# Side-chain replacements in a minibinder against calmodulin-like protein 3

The starting design was a 92-residue minibinder whose three helices lay against both lobes of rodent calmodulin-like protein 3, a relative of the calcium sensor calmodulin. All structures and binding changes described here were predicted by computation, not observed in experiments.

Target sequence: MADQLTEEQIAEFKEAFSLFDKDGDGSITTQELGTVMRSLGQNPTEAELQGMVNEIDKDGNGTVDFPEFLTMMSRKMKDTDSEEEIREAFRVFDKDGNGFVSAAELRHVMTKLGEKLSDEEVDEMIQAADTDGDGQVNYEEFVHMLVSK

Starting design: SKYFVLLSEMRLIALILFFYRYRLEKAKKGDKEELKKVKKNLKKLRQILYAVFFLFLLDEKKTKEEEEIMEEVFKAMNKIIEDKIEEVEENL

Here is the predicted structure of the unmutated complex.
């Protein structure tokens, strides 16, 4: 069966690939991988970076090109069938196992991302989801707000 | 293994998506320039999601169990982002 990727799907993968391939030459080097990993708080060794590239680099040239990236990523694009499957997948995010996400955590995330939301806008959003007013967003409501229209 | 750090990045994206749910609702009542900003930001979040998952797939130390969990998280988050982008486009 020939799997068809739409032009839109290919463009989406190209946008993600571009986060690594800053100079646009069509290849991700171990140096570019390292740069992205360090931006995420990792400190990989050169041996680790080479091992990561070797997972996908069949011709041994030390880089990952877009076709290799696309092949690996496209295998994982099967859609989720239901809201219930999404709820189950998100259970791993309940760090305490108590069924809540704190309002303080949500507020903190926005400050780290440099979003220009006023304190009033953040409070409105938290208040809309915090049904009992205790400063926590019920995990079920958190997932529901993510999946609803 | 890089599982916990990359899962933490996935969780961060999910928290940001919570804010964009609110931003989308306000933008639907406002003007179309706000909807376009929301769409741009959702597309950027998708780029980051794909990058984080790709880095995970390259982790040679990942376990089979970690891979199954990350795949389900990735698929769920991608679905949410795609649905929100579609919702924006329906209101443009």
């Amino acid at each position: 069966m020939a799997d068809q990727l739409t032009e839109e799907q290919i463009a989406e993968f190209k946008e993600a690939f571009s986060l690594f391939d800053k100079d646009g030459d069509g290849s991700i080097t171990t140096q570019e991988l390292g740069t992205v990993m360090r931006s995420l708080g990792q400190n990989p060794t050169e041996a680790e970076l080479q091992g990561m590239v070797n997972e996908i680099d069949k011709d041994g040239n030390g880089t990952v090109d877009f076709p290799e990236f696309l092949t690996m990523m496209s295998r994982k694009m099967k859609d989720t069938d239901s809201e219930e499957e999404i709820r189950e997948a998100f259970r791993v995010f309940d760090k305490d196992g108590n069924g809540f996400v704190s309002a303080a955590e949500l507020r903190h995330v926005m400050t780290k991302l440099g979003e220009k939301l006023s304190d009033e806008e953040v409070d409105e959003m938290i208040q809309a989801a915090d049904t009992d007013g205790d400063g926590q967003v019920n995990y079920e409501e958190f997932v529901h707000m993510l999946v609803s229209k | 293994s890089k599982y916990f750090v990359l899962l933490s990045e996935m969780r961060l994206i999910a928290l940001i998506l919570f804010f964009y749910r609110y931003r989308l609702e306000k933008a639907k009542k406002g003007d179309k320039e706000e909807l376009k900003k929301v769409k741009k930001n959702l597309k950027k979040l998708r780029q980051i999601l794909y990058a984080v998952f790709f880095l995970f797939l390259l982790d040679e130390k990942k376990t089979k169990e970690e891979e199954e969990i990350m795949e389900e998280v990735f698929k769920a988050m991608n679905k949410i982002i795609e649905d929100k982008i579609e919702e924006v486009e329906e209101n443009l």

Binder helix 1 ran mainly along the target's C-terminal lobe, setting Leu15, Phe18 and Phe19 against nonpolar side chains. Helix 2 presented Tyr50, Phe54, Leu55 and Leu58 to the N-terminal lobe, while helix 3 followed the stretch between the lobes and reached target Ile86, Phe90 and Phe93. Each design below was built from and compared with the working design, meaning the best one up to that point.

## 1. Positions 11 and 15

Glutamine in place of Arg11, together with valine in place of Leu15, was predicted to be neutral. In helix 1, Arg11 had formed a salt bridge with target Glu105 and a hydrogen bond to the backbone of target Phe93, but lay near the like charge of target Lys95. Glutamine shed all of these and packed against target Phe93 and Phe100. The smaller valine retained only target Val109 among leucine's partners.

Relief of repulsion may have offset the losses, though the separate effects were unknown. Neither replacement was kept.

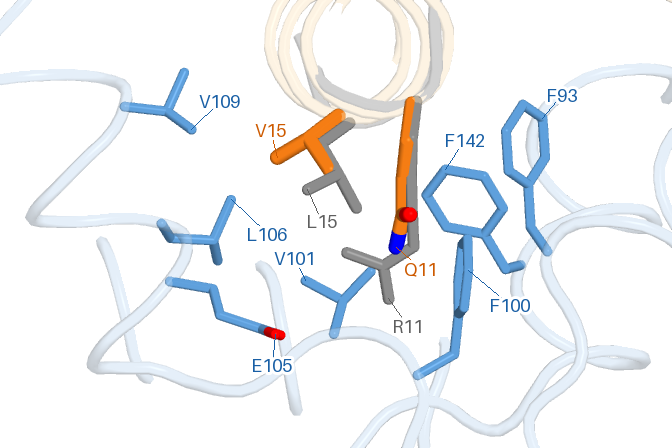
Glutamine in place of Arg11 and valine in place of Leu15, with old side chains gray, new ones orange and target residues, including Phe93, Glu105 and Val109, blue. Only one of the repeated predictions is pictured each time, with dashes for its possible hydrogen bonds; some don't hold up in repeat predictions, and the text doesn't count them.

## 2. Position 47

With histidine in place of Gln47, the binder was predicted to bind more tightly. The helix 2 glutamine had rested against target Glu15 and Leu19. Histidine hydrogen-bonded to target Glu12 and lay against target Glu12, Glu15 and Ala16. Its ring offers both a hydrogen-bond donor and a flat packing surface, which plausibly suited this acidic helix. This became the working design.

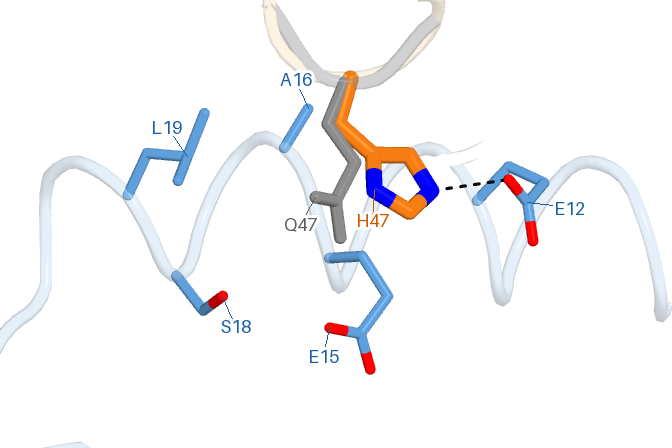
Histidine in place of Gln47, with target Glu12, Glu15, Ala16 and Leu19.

## 3. Position 55

Alanine in place of Leu55 was predicted to be deleterious. From helix 2, leucine had reached target Phe20 and Met37, whereas alanine reached only the methionine. Trimming the side chain to a methyl group probably left nonpolar space unfilled. Leu55 stayed.

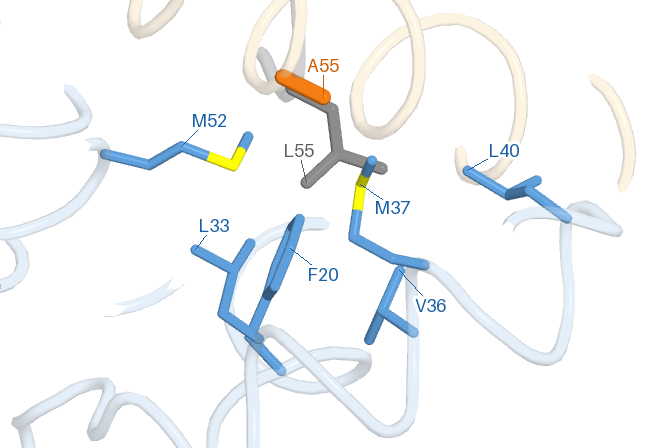
Alanine in place of Leu55, with target Phe20, Met37 and Met52.

## 4. Position 60

Proline in place of Glu60 was predicted to be beneficial. In the loop between helices 2 and 3, the glutamate had touched target Gly51 and Glu55, bringing negative charges close together. Proline kept those neighbors, removed the repulsion and added contact with target Met52. Its ring may also have stiffened the loop. Pro60 joined His47 in the working design.

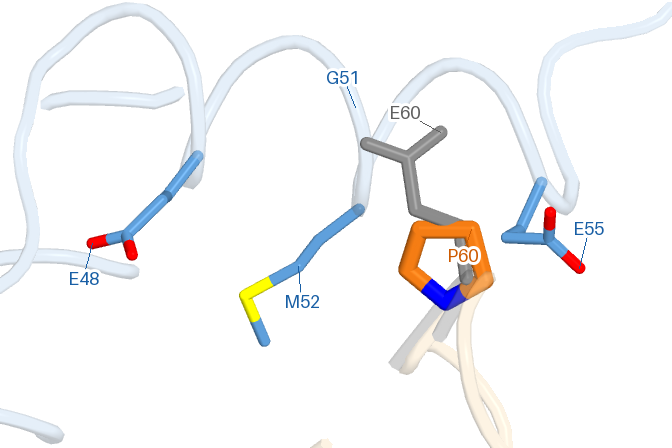
Proline in place of Glu60, with target Gly51, Met52 and Glu55.

## 5. Position 55

Isoleucine in place of Leu55 left predicted binding about the same. Like leucine, it contacted target Phe20 and Met37. Set beside the alanine design, this suggested that nonpolar bulk mattered more here than the point at which the side chain branched. The working design kept leucine.

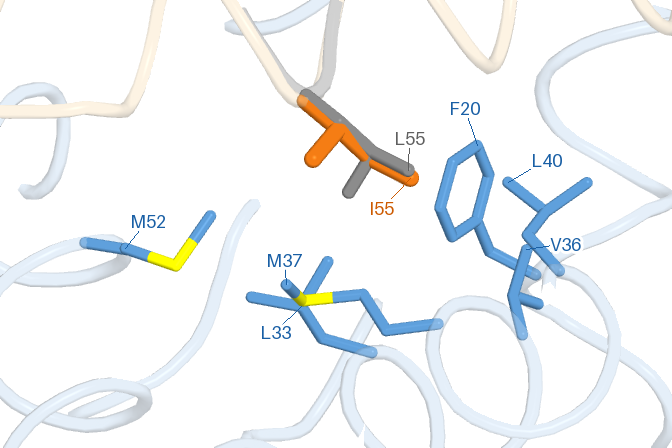
Isoleucine in place of Leu55, with target Phe20, Val36 and Met37.

## 6. Position 54

The design with tyrosine in place of Phe54 was predicted to bind far more weakly. Either ring projected from helix 2 into the same cluster of target residues: Phe20, Ile56, Phe69, Met72 and Met73. Elsewhere, binder Arg21 lost some of its hydrogen bonds.

The unchanged local contacts did not explain so large an effect. A likely cause was the added hydroxyl, since a polar group that leaves water for a nonpolar pocket pays a penalty unless it finds a partner. Phe54 was retained.

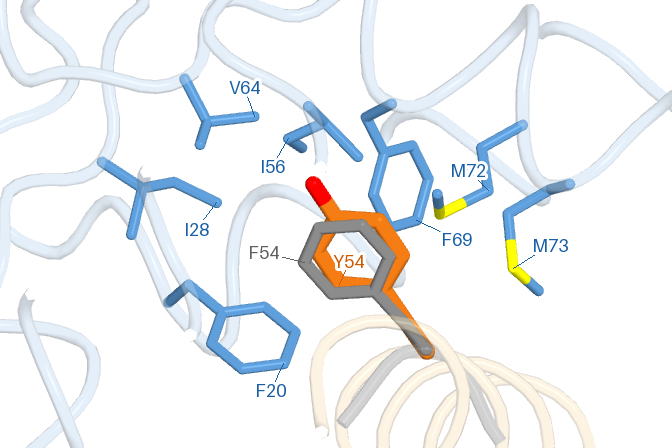
Tyrosine in place of Phe54, with target Phe20, Ile56, Phe69, Met72 and Met73.

## 7. Position 21

Lysine in place of Arg21 was predicted to be neutral. The helix 1 arginine had hydrogen-bonded to the target's C-terminal end, including the backbone of Met145, Ser148 and Lys149. Lysine bonded only to the backbone of target Ser148. The wider network apparently added little, perhaps because chain ends tend to be mobile and exposed to water. The working design was unchanged.

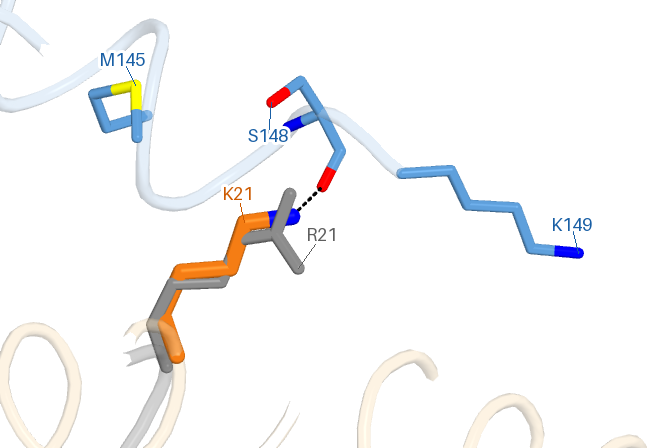
Lysine in place of Arg21, with target Met145, Ser148 and Lys149.

## 8. Position 51

Tyrosine in place of Ala51 was predicted to be strongly deleterious. Alanine had sat on helix 2 directly against target Phe20, and tyrosine kept that contact while extending to target Val36. Added contact need not mean a better fit: the large ring probably crowded a spot suited to a methyl group. Ala51 remained.

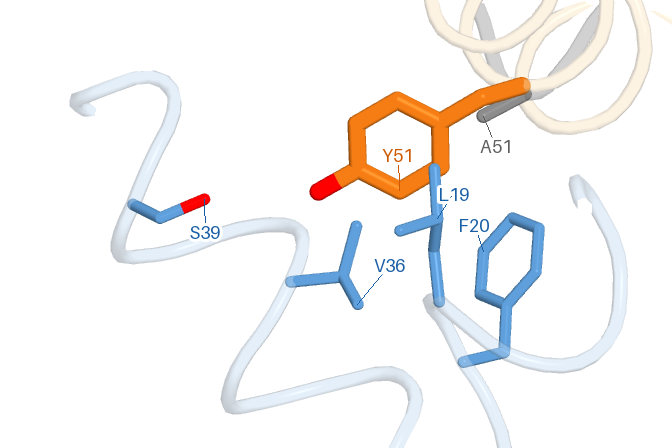
Tyrosine in place of Ala51, with target Leu19, Phe20 and Val36.

## 9. Positions 2 and 19

With tyrosine in place of both Lys2 and Phe19, the design was predicted to bind more tightly. Near the start of helix 1, Tyr2 kept lysine's contact with target Met37 and added target Gln42. Farther along, Tyr19 preserved the packing against target Met110, Leu113, Glu115, Leu117 and Met125, and gained a hydrogen bond to that glutamate.

Unlike the hydroxyl at binder position 54, this one had a polar partner. Neither replacement was tried alone, so the credit belonged to the pair, and both were carried forward.

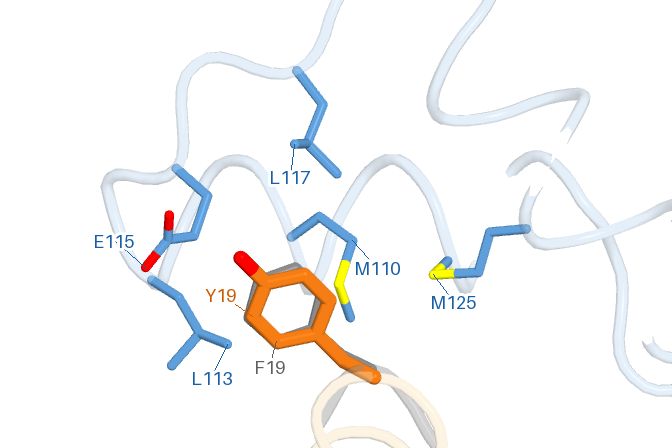
Tyrosine in place of Phe19, with target Met110, Glu115, Leu117 and Met125.

## 10. Position 80

Phenylalanine in place of Ile80 was predicted to weaken binding. On helix 3, isoleucine had nestled among target Ile86, Phe90, Leu146 and Val147, of which phenylalanine touched only Leu146. Some helix 1 packing was lost too, including that of binder Phe18 against target Leu106. The rigid ring seemed a poor match for the site's shape despite being nonpolar, and Ile80 stayed.

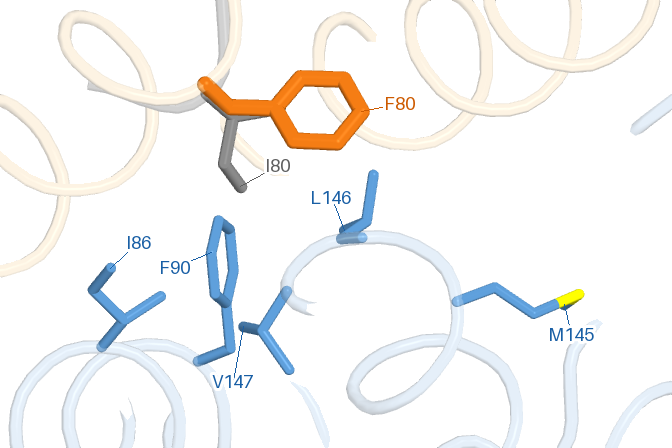
Phenylalanine in place of Ile80, with target Ile86, Phe90, Leu146 and Val147.

## 11. Position 26

The prediction for tyrosine in place of Lys26 was neutral. In the working design, this helix 1 lysine only grazed target Glu124, and tyrosine found no consistent partner. A position so peripheral probably had little to gain or lose. The replacement was set aside.

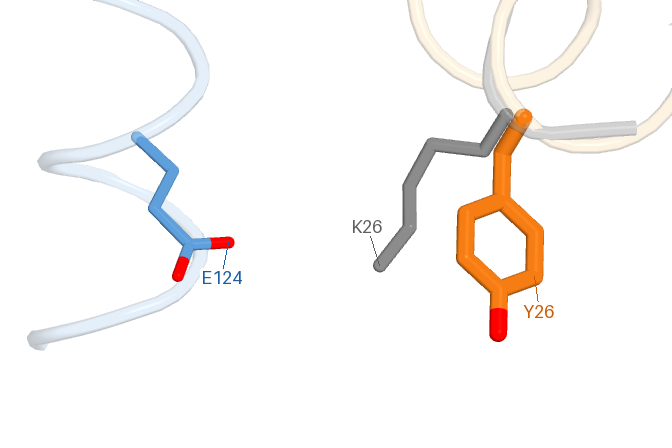
Tyrosine in place of Lys26, with target Glu124.

## 12. Position 75

Asparagine in place of Lys75 was predicted to be beneficial. The helix 3 lysine had simply leaned on target Lys78. Asparagine hydrogen-bonded to the backbone of target Lys76 and Lys78 and packed against target Met77 and Lys78. A short amide can pair with backbone groups left free where a helix gives way to a loop, which likely helped here. Asn75 entered the working design.

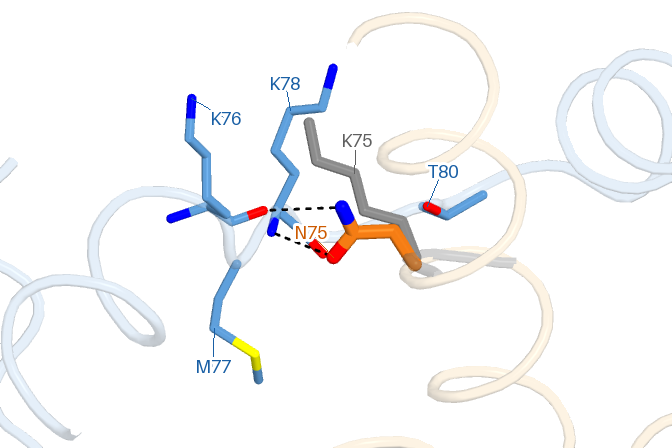
Asparagine in place of Lys75, with target Lys76, Met77 and Lys78.

## 13. Position 11

With phenylalanine in place of Arg11, the binder was predicted to bind more weakly. The ring kept contact with target Phe93 and added target Val101, but gave up the salt bridge to target Glu105. Binder Tyr19 also lost its hydrogen bond to target Glu115.

The neutral design containing Gln11 had lacked the same salt bridge, so that loss alone was an unconvincing explanation. A bulky ring may have sat poorly at this partly charged site. Arg11 was kept.

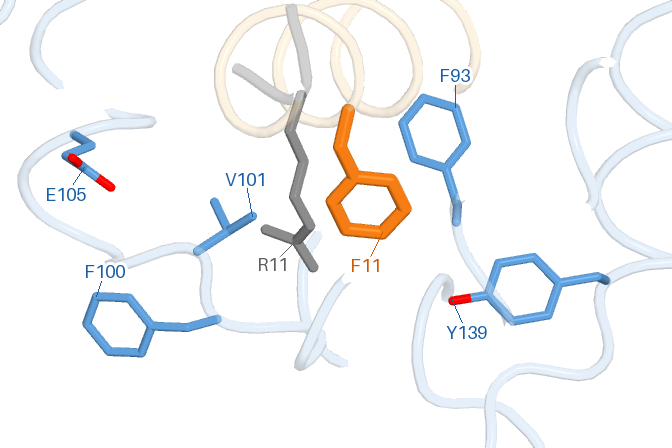
Phenylalanine in place of Arg11, with target Phe93, Val101 and Glu105.

## 14. Position 57

Arginine in place of Leu57 was predicted to be deleterious. On helix 2, leucine had packed against target Met72 and Lys76. Arginine hydrogen-bonded to the backbone of target Met72 and Arg75, but brought its positive charge close to that of Arg75. Target Lys76 also lost its contact with binder Phe53 and its salt bridge with binder Glu67. These costs probably outweighed the new bonds, and Leu57 remained.

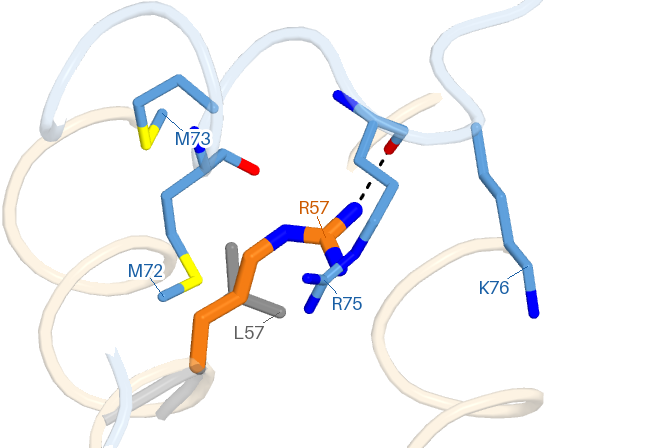
Arginine in place of Leu57, with target Met72, Arg75 and Lys76.

## 15. Positions 15 and 48

Methionine in place of Leu15, combined with leucine in place of Ile48, made little difference to predicted binding. Methionine held on to target Glu105 and Val109 but not Val101 or Phe142. At position 48 in helix 2, either side chain merely brushed target Leu19. As with valine earlier, position 15 appeared to tolerate another nonpolar residue, though neither was tested alone. The pair was not adopted.

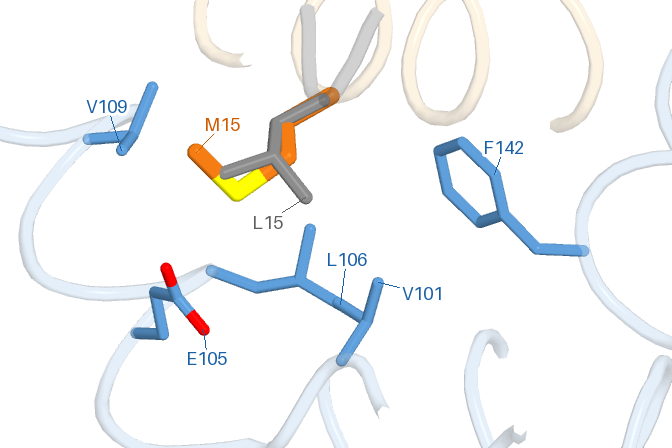
Methionine in place of Leu15, with target Val101, Glu105, Val109 and Phe142.

## 16. Positions 71 and 72

Aspartate in place of Glu71 and isoleucine in place of Glu72 were together predicted to be neutral. On helix 3, Glu71 had only skimmed target Lys76 and Lys78, whereas aspartate formed a salt bridge with the former. Position 72 touched target Ala89 either way. The new bridge may have been worth little in competition with water, or been offset by packing lost at binder Tyr19 and Asn75. Both glutamates stayed.

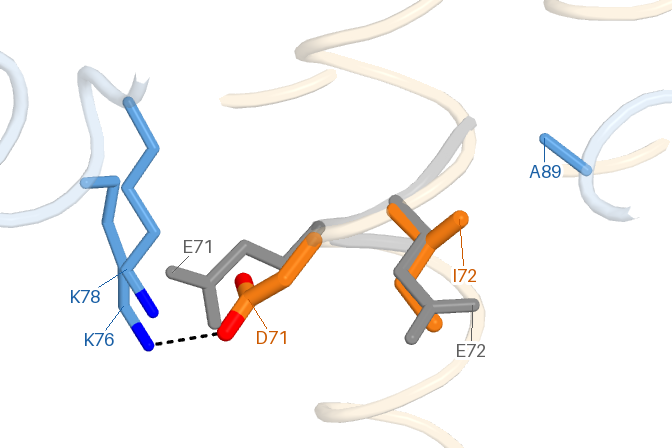
Aspartate in place of Glu71 and isoleucine in place of Glu72, with target Lys76, Lys78 and Ala89.

## The final design

The best design overall was design 12, which carried Tyr2, Tyr19, His47, Pro60 and Asn75. It was predicted to bind far more tightly than the starting design, and its interface was modelled with confidence.

Final sequence: SYYFVLLSEMRLIALILFYYRYRLEKAKKGDKEELKKVKKNLKKLRHILYAVFFLFLLDPKKTKEEEEIMEEVFNAMNKIIEDKIEEVEENL

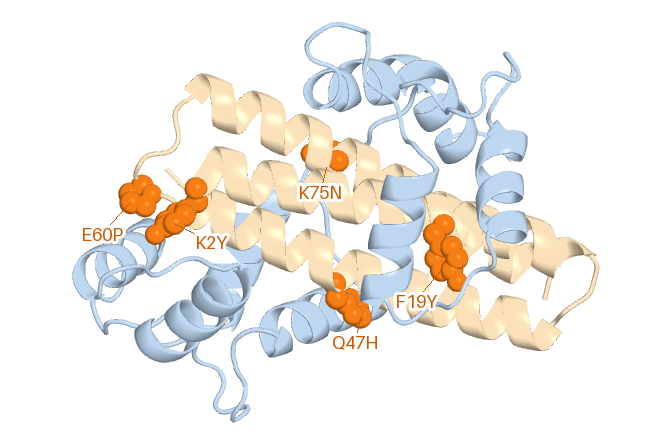
The whole final complex, with the target pale blue, the binder pale orange and side chains that differ from the start as orange spheres.

## What the predictions favored for this target

The predictions favored a closely fitted nonpolar core. Against the N-terminal lobe, that meant phenylalanine at binder position 54, a small residue at 51, leucine or isoleucine at 55 and leucine at 57. Against the C-terminal lobe, isoleucine was preferred to phenylalanine at 80. Binder Phe18, Tyr50 and Leu58 also packed broadly, although they were never varied.

Around that core, the favored designs matched nearby polar groups: histidine at 47 for target Glu12, asparagine at 75 for the backbone between the lobes, and uncharged proline at 60 beside target Glu55. Tyrosines at 2 and 19 were favored as a pair. Binder positions 15, 21, 26, 48, 71 and 72 appeared tolerant of the replacements tried, but offered no predicted gain.

The changes to avoid, by these predictions, were a hydroxyl in the nonpolar pocket around binder position 54, large rings at 11, 51 or 80, loss of bulk at 55, and a positive charge at 57 next to target Arg75.